The target was the All7355 protein from Nostocales: MTDWNQKQERFLQYNIPTRLGHLATNLARIKSFCDDVTPQDVVASLLKESLYFIEWTVPNMVQTDVDQAAQIVELGRALTRWLFNWEKIRSDSTALTQVQTEVSLWSQRVLDMSGLLSESTALA

The starting binder was a nanobody, numbered sequentially along its chain: QLQLVESGGGLVQAGGSMRLSCAASRNIDLDDMGWHRQAPGKQRELVAKIMSDYISYADSVKGRFTISRDNTKNTVYLQMNSLKVEDTAVYYCAAENLIRGRTYWGQGTQVTVSS

In silico complex, binder last:
Amino acid sequence: MTDWNQKQERFLQYNIPTRLGHLATNLARIKSFCDDVTPQDVVASLLKESLYFIEWTVPNMVQTDVDQAAQIVELGRALTRWLFNWEKIRSDSTALTQVQTEVSLWSQRVLDMSGLLSESTALA
Amino acid sequence: QLQLVESGGGLVQAGGSMRLSCAASRNIDLDDMGWHRQAPGKQRELVAKIMSDYISYADSVKGRFTISRDNTKNTVYLQMNSLKVEDTAVYYCAAENLIRGRTYWGQGTQVTVSS
Repeated sequence: MTDWNQKQERFLQYNIPTRLGHLATNLARIKSFCDDVTPQDVVASLLKESLYFIEWTVPNMVQTDVDQAAQIVELGRALTRWLFNWEKIRSDSTALTQVQTEVSLWSQRVLDMSGLLSESTALA
Repeated sequence: QLQLVESGGGLVQAGGSMRLSCAASRNIDLDDMGWHRQAPGKQRELVAKIMSDYISYADSVKGRFTISRDNTKNTVYLQMNSLKVEDTAVYYCAAENLIRGRTYWGQGTQVTVSS
């Protein structure tokens, strides 16, 4: 069904700012789906995909910015914990709200690391 | 910003097929893309949405319409089969950018289905 090799090949063609943009977008999608009644698989799928984006990006980041790479690894640990516990989290409104808050903050942090909004502002 | 231009609309007989295209002025890899429609005197309604690997359709078009995207061409398509008179509407392409918190709309393309 999902061809992860094909997804990886396409993803690796992006530069690091764009890869981080994709990661930030997935984090924003996760936040949005926490608010809605959605199929249970959607958030878990986004968590899994985001972990792949991290796996495929961190090696390149270590070569240019070790501090940012370390933050993305920290994010990966959080996403892993959420994925393993997702069934429990989604049935606990306090836990779900906490994840929603954390993922929103991470989305903004990753977006800031990417520099994409700064590029947009400069071009505008 | 992002400009969206729809094309492919026109007049078609009921039971026929039509393909709409939506060309984007920039890369849309980070956008969630969708098609909406507005019939005369009605509110605009979502027809189809594609985000990453997730696709959803309005119940009224399931099985007849197919949304797809080609990010290498910055283009989104809506294949419409088995058209009915009630599909008559102006069809709008939409791009939702979650990290910027903005939705961009095209100017619309008229689809008219005659009996």

All structures and binding outcomes here came from computational predictions, not measurements.

Predicted binding after L30→G/I99→L was far worse than that of the parent, the best design so far. In CDR1, L30 had rested on target G21 and H22, while I99 in CDR3 had lain against target A24, T25 and L111. The variant could not be placed reliably, and the two substitutions' effects could not be separated.

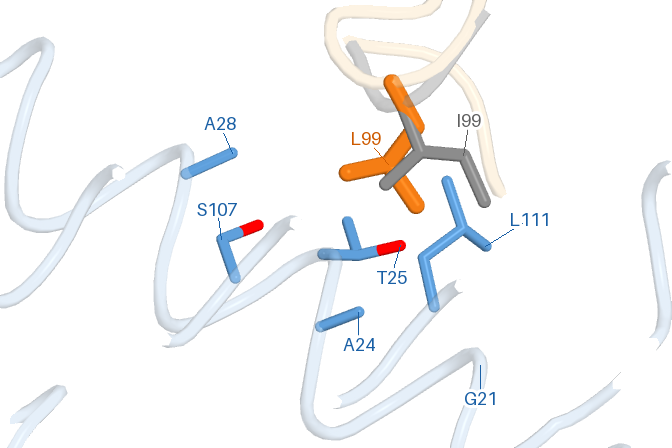
I99→L near target A24, T25 and L111, with the old side chain gray, the new one orange and target residues blue. Dashes in these pictures mark polar contacts in a single prediction; the text goes by what most predictions agree on, which may be fewer bonds.

With D29→A in CDR1, the binder was predicted to bind far more weakly than the parent. The aspartate had hydrogen-bonded to target Y14, which an alanine side chain cannot do, but no dependable model emerged to show whether that was the cause.

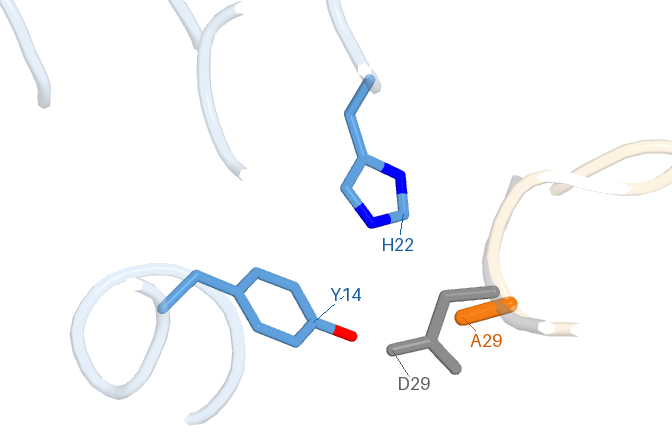
D29→A beside target Y14 and H22.

The S52→T variant formed a complex predicted to be less tight than the parent's. This CDR2 serine had only grazed target R29 and E49. A branched side chain may have fitted poorly there, though the variant's placement was too uncertain to tell.

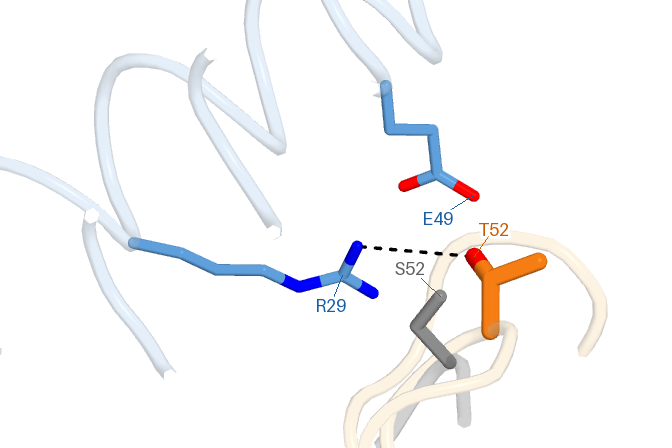
S52→T near target R29 and E49.

Making L30→F/R100→L raised predicted affinity, and this variant became the parent. The larger ring of F30 reached target F11, Y14, H22 and F53, a suitably aromatic setting, and its backbone hydrogen-bonded to target R29. In CDR3, R100 had leaned on target L117 and hydrogen-bonded to S120, whereas L100 merely brushed that serine. Binder D29 also lost its bond to target Y14, so that bond was dispensable here. The contacts pointed to the phenylalanine, but this step did not isolate it.

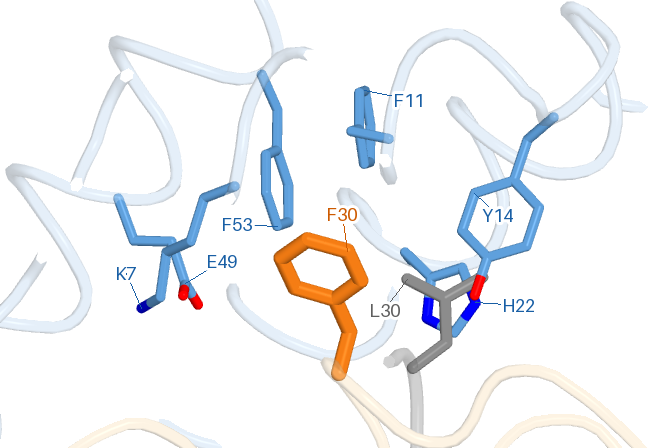
L30→F among target F11, Y14, H22 and F53, with the old binder laid onto the new pose.

Modelled affinity improved after E96→D/L98→K, and both CDR3 substitutions were carried forward. Neither acid at position 96 made a lasting contact. L98 had been touching target T25; in a shifted pose, K98 lay along target A28, R29 and S32, and binder D53 settled against target K7. Lysine's long aliphatic stem and polar tip may have suited this partly polar patch, although an indirect effect of D96 remained possible.

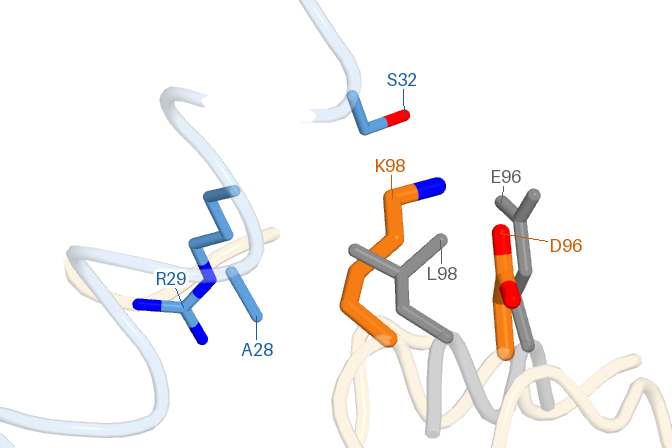
E96→D/L98→K with target A28, R29 and S32, the old binder superposed on the new pose.

The D29→G/D53→R variant's expected affinity sank far below the parent's. Position 29 only skimmed target H22 either way. In CDR2, D53 had formed a salt bridge with target K7, despite sitting near the like-charged E49. R53 instead contacted target T2, W4 and K7, and both it and binder Y54 hydrogen-bonded to target S45, while binder K98 left target R29. Reversing the charge beside K7 plausibly outweighed the new contacts, though glycine may also have loosened CDR1.

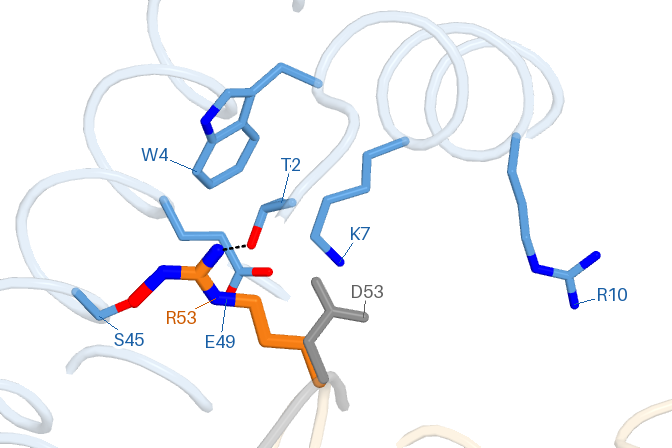
D53→R among target T2, W4, K7, S45 and E49.

Computed binding after N27→D/I99→V was worse than the parent's. In CDR1, D27 gained only a glancing contact with target A122. V99, a carbon shorter than isoleucine, kept target L111 but no longer reached A24 and T25, suggesting an underfilled site. Binder D53 and K98 also lost their packing against target K7 and R29, respectively.

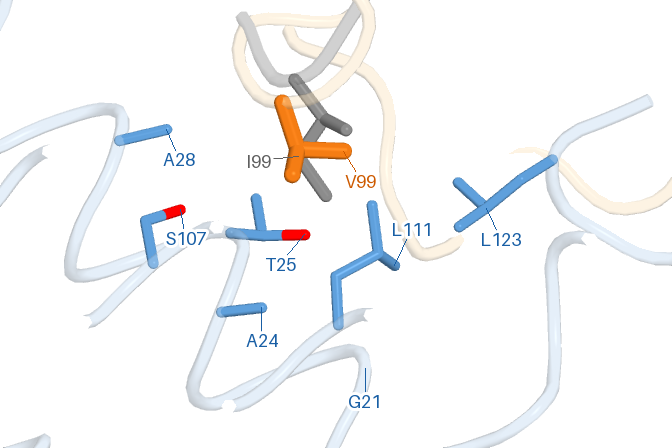
I99→V near target A24, T25 and L111.

The next step, R26→I in CDR1, gave a binder predicted to bind more weakly than the parent. R26 had just reached target A124, and isoleucine found no steady partner. The pose moved, bringing binder N27 and D29 to target R10 but taking binder F30 off target G21 and L116, where it had come to sit. That rearrangement may have mattered more than the arginine's own slight contact.

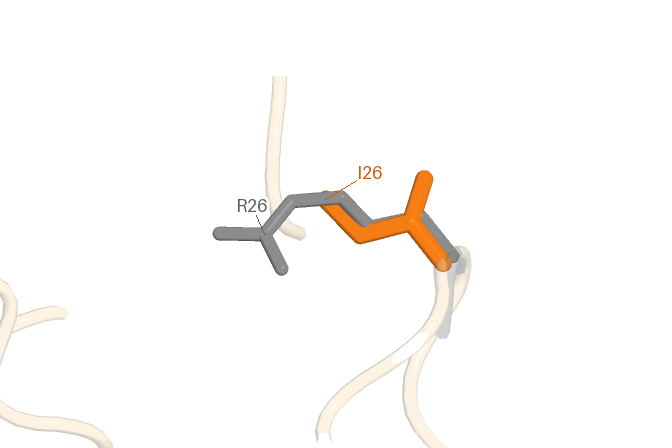
R26→I, with the old binder laid onto the new pose.

The complex with I99→L alone was predicted to be tighter, making this the new parent. Leucine kept target A24, T25 and L111 and added L123 near the target's C terminus, although binder D53 packed less closely on target K7. Moving the branch one carbon outward apparently fitted this largely hydrophobic site better. In hindsight, glycine at position 30 became the likelier culprit in the first step.

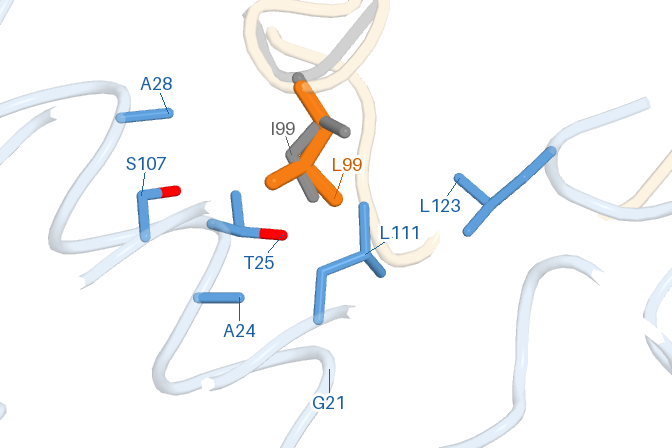
I99→L among target A24, T25, L111 and L123.

Introducing D32→Y/Y54→W lowered predicted affinity sharply. In CDR1, Y32 lay on target R29 and F33 but gave up the aspartate's salt bridge to R29. In CDR2, W54 kept target V42 and added P39. The binder shifted, gaining a salt bridge from its D29 to target R10, while its F30 left target G21 and L116 and its framework Q1 lost a backbone hydrogen bond to target A124. The extra aromatic bulk seemed a poor exchange for the original charge pair and seating.

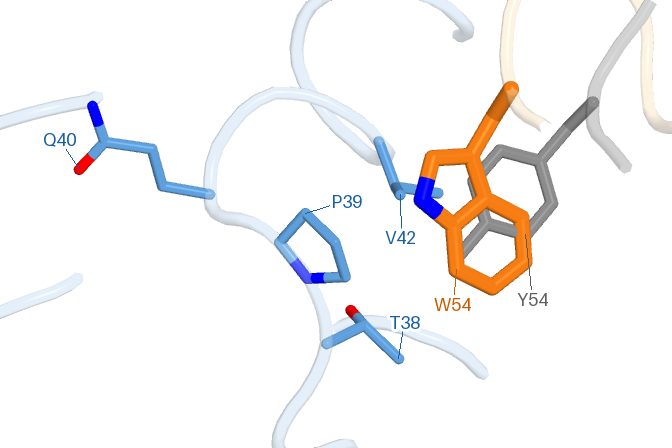
Y54→W beside target P39 and V42.

Computed affinity was reduced after S52→I. Like serine, isoleucine hardly met the target, brushing H22 and R29. Binder K98 gained a hydrogen bond to target S32, while binder Q1 lost its bond to target A124. The local contacts explained little, but both β-branched replacements had now fared worse, hinting that CDR2 needed a small residue here.

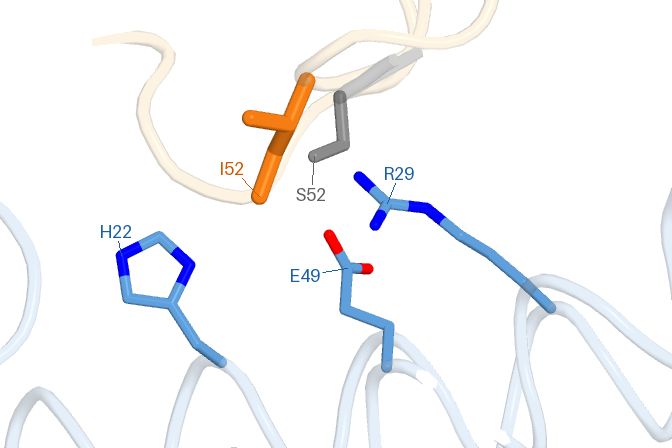
S52→I near target H22, R29 and E49.

The F30→L variant's modelled affinity fell below the parent's. Leucine still covered target G21 and H22 but missed L116 and L123, which the ring had also reached. This reversion isolated position 30 and supported the idea that phenylalanine helped by spanning both patches.

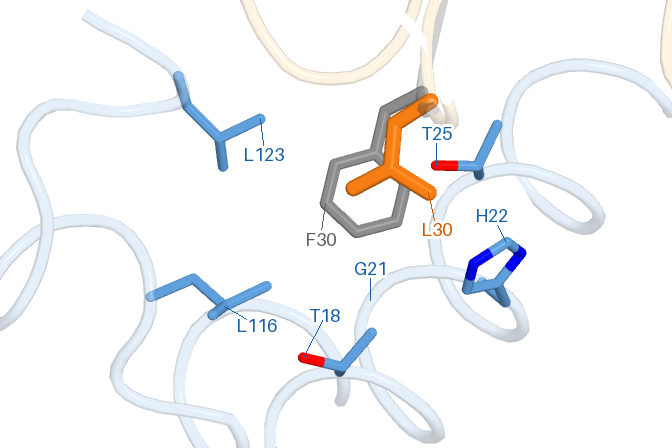
F30→L among target G21, H22, L116 and L123.

Predicted binding after F30→G/M51→F was far worse than the parent's. Glycine surrendered all of the ring's packing, leaving only faint contact with target T25 and R29. In CDR2, F51 retained target R29 and F33 but lost L46, which the flexible methionine had reached. Binder Q1 again lost its backbone bond. Removing the ring probably contributed heavily, though the share of M51→F was unresolved.

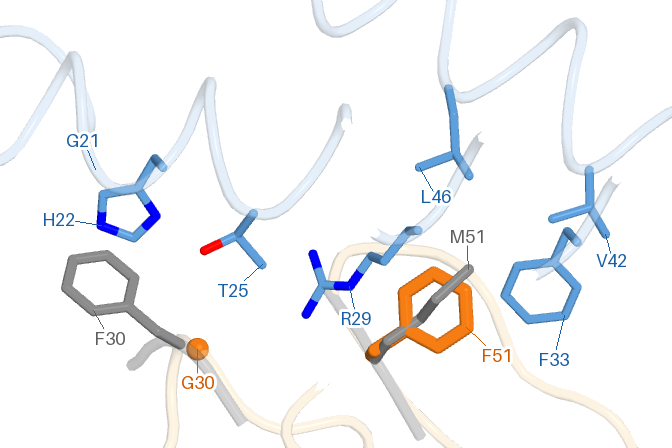
F30→G/M51→F with target G21, H22, R29, F33 and L46.

With N97→D/L99→Y in CDR3, the binder was expected to bind far more weakly than the parent. Position 97 lost a marginal contact with target L123. Y99 kept target L111 but exchanged A24, T25 and L123 for G21 and L116, the very residues that binder F30 lost as the pose shifted. Tyrosine may have been too large for the leucine site and displaced the ring, although the new charge at 97 could also have mattered.

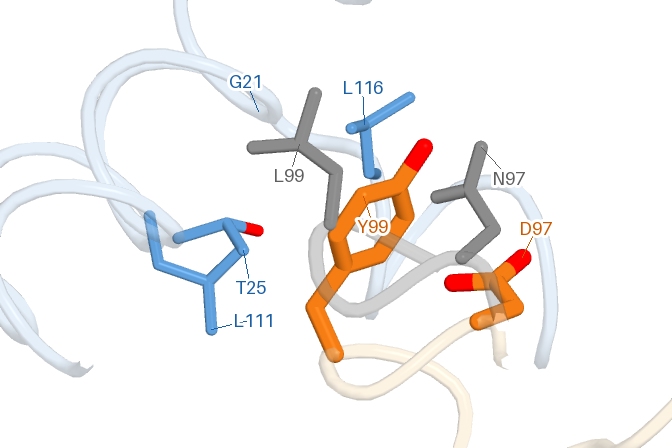
N97→D/L99→Y near target G21, L111 and L116, with the old binder superposed on the new pose.

The D29→Y/L100→V complex was predicted to be about as tight as the parent's, and the parent was retained. Y29 lay against target Y14 and H22, where aspartate had made little contact, while the shorter V100 nearly let go of target L123. A gain and a loss may have cancelled, or neither mattered much.

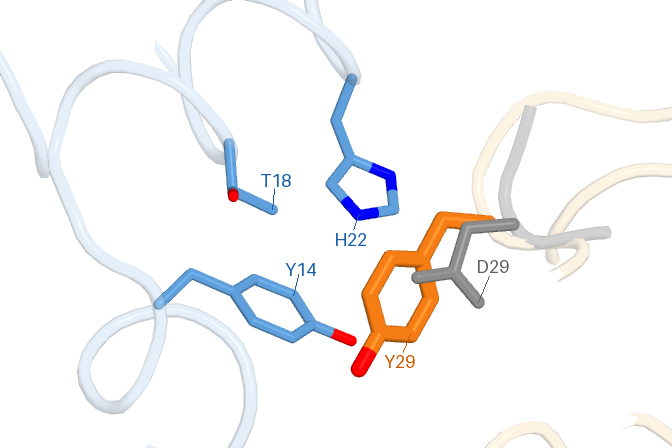
D29→Y beside target Y14, T18 and H22.

Making F30→G/K98→Y greatly lowered predicted affinity. It removed the ring bridging target G21, H22, L116 and L123, together with the lysine along target A28, R29 and S32. No trustworthy pose remained in which to judge the tyrosine, but every variant with glycine at 30 had fared far worse than its parent.

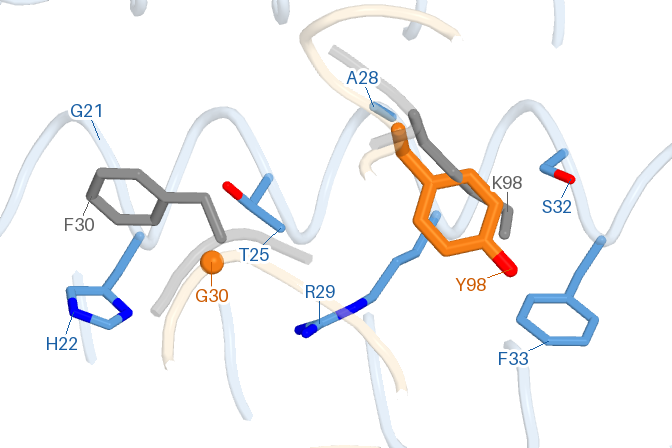
F30→G/K98→Y with target G21, H22, A28, R29 and S32.

The best design carried L30→F/E96→D/L98→K/I99→L/R100→L and was predicted to bind far better than the start, with a confidently modelled interface: QLQLVESGGGLVQAGGSMRLSCAASRNIDFDDMGWHRQAPGKQRELVAKIMSDYISYADSVKGRFTISRDNTKNTVYLQMNSLKVEDTAVYYCAADNKLLGRTYWGQGTQVTVSS

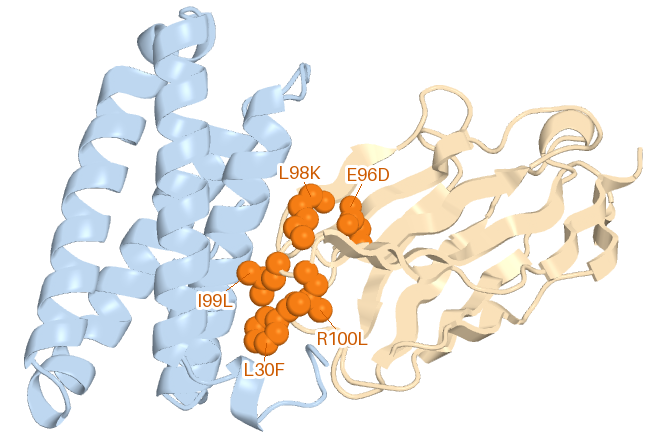
The final complex, with the target pale blue, the binder pale orange and side chains that differ from the start as orange spheres.

Overall, the predictions favored a closely fitted hydrophobic pair on the binder: phenylalanine at 30, spanning target G21, H22, L116 and L123, and leucine at 99, against target A24, T25, L111 and L123. Single substitutions supported both. The evidence around them came from paired changes and was less direct. It favored acids at binder 32 and 53 for salt bridges to target R29 and K7, a flexible methionine at 51 reaching target F33 and L46, tyrosine at 54 on target V42, and lysine at 98 along target A28, R29 and S32. Binder R26 and S52 were best left alone despite their modest contacts.

The predictions disfavored shrinking binder position 30, β-branching at 52 or 99, and alanine at 29, along with variants that removed either salt bridge or put tyrosine at 99. New contacts elsewhere never made up for pulling the binder's F30 away from target G21 and L116.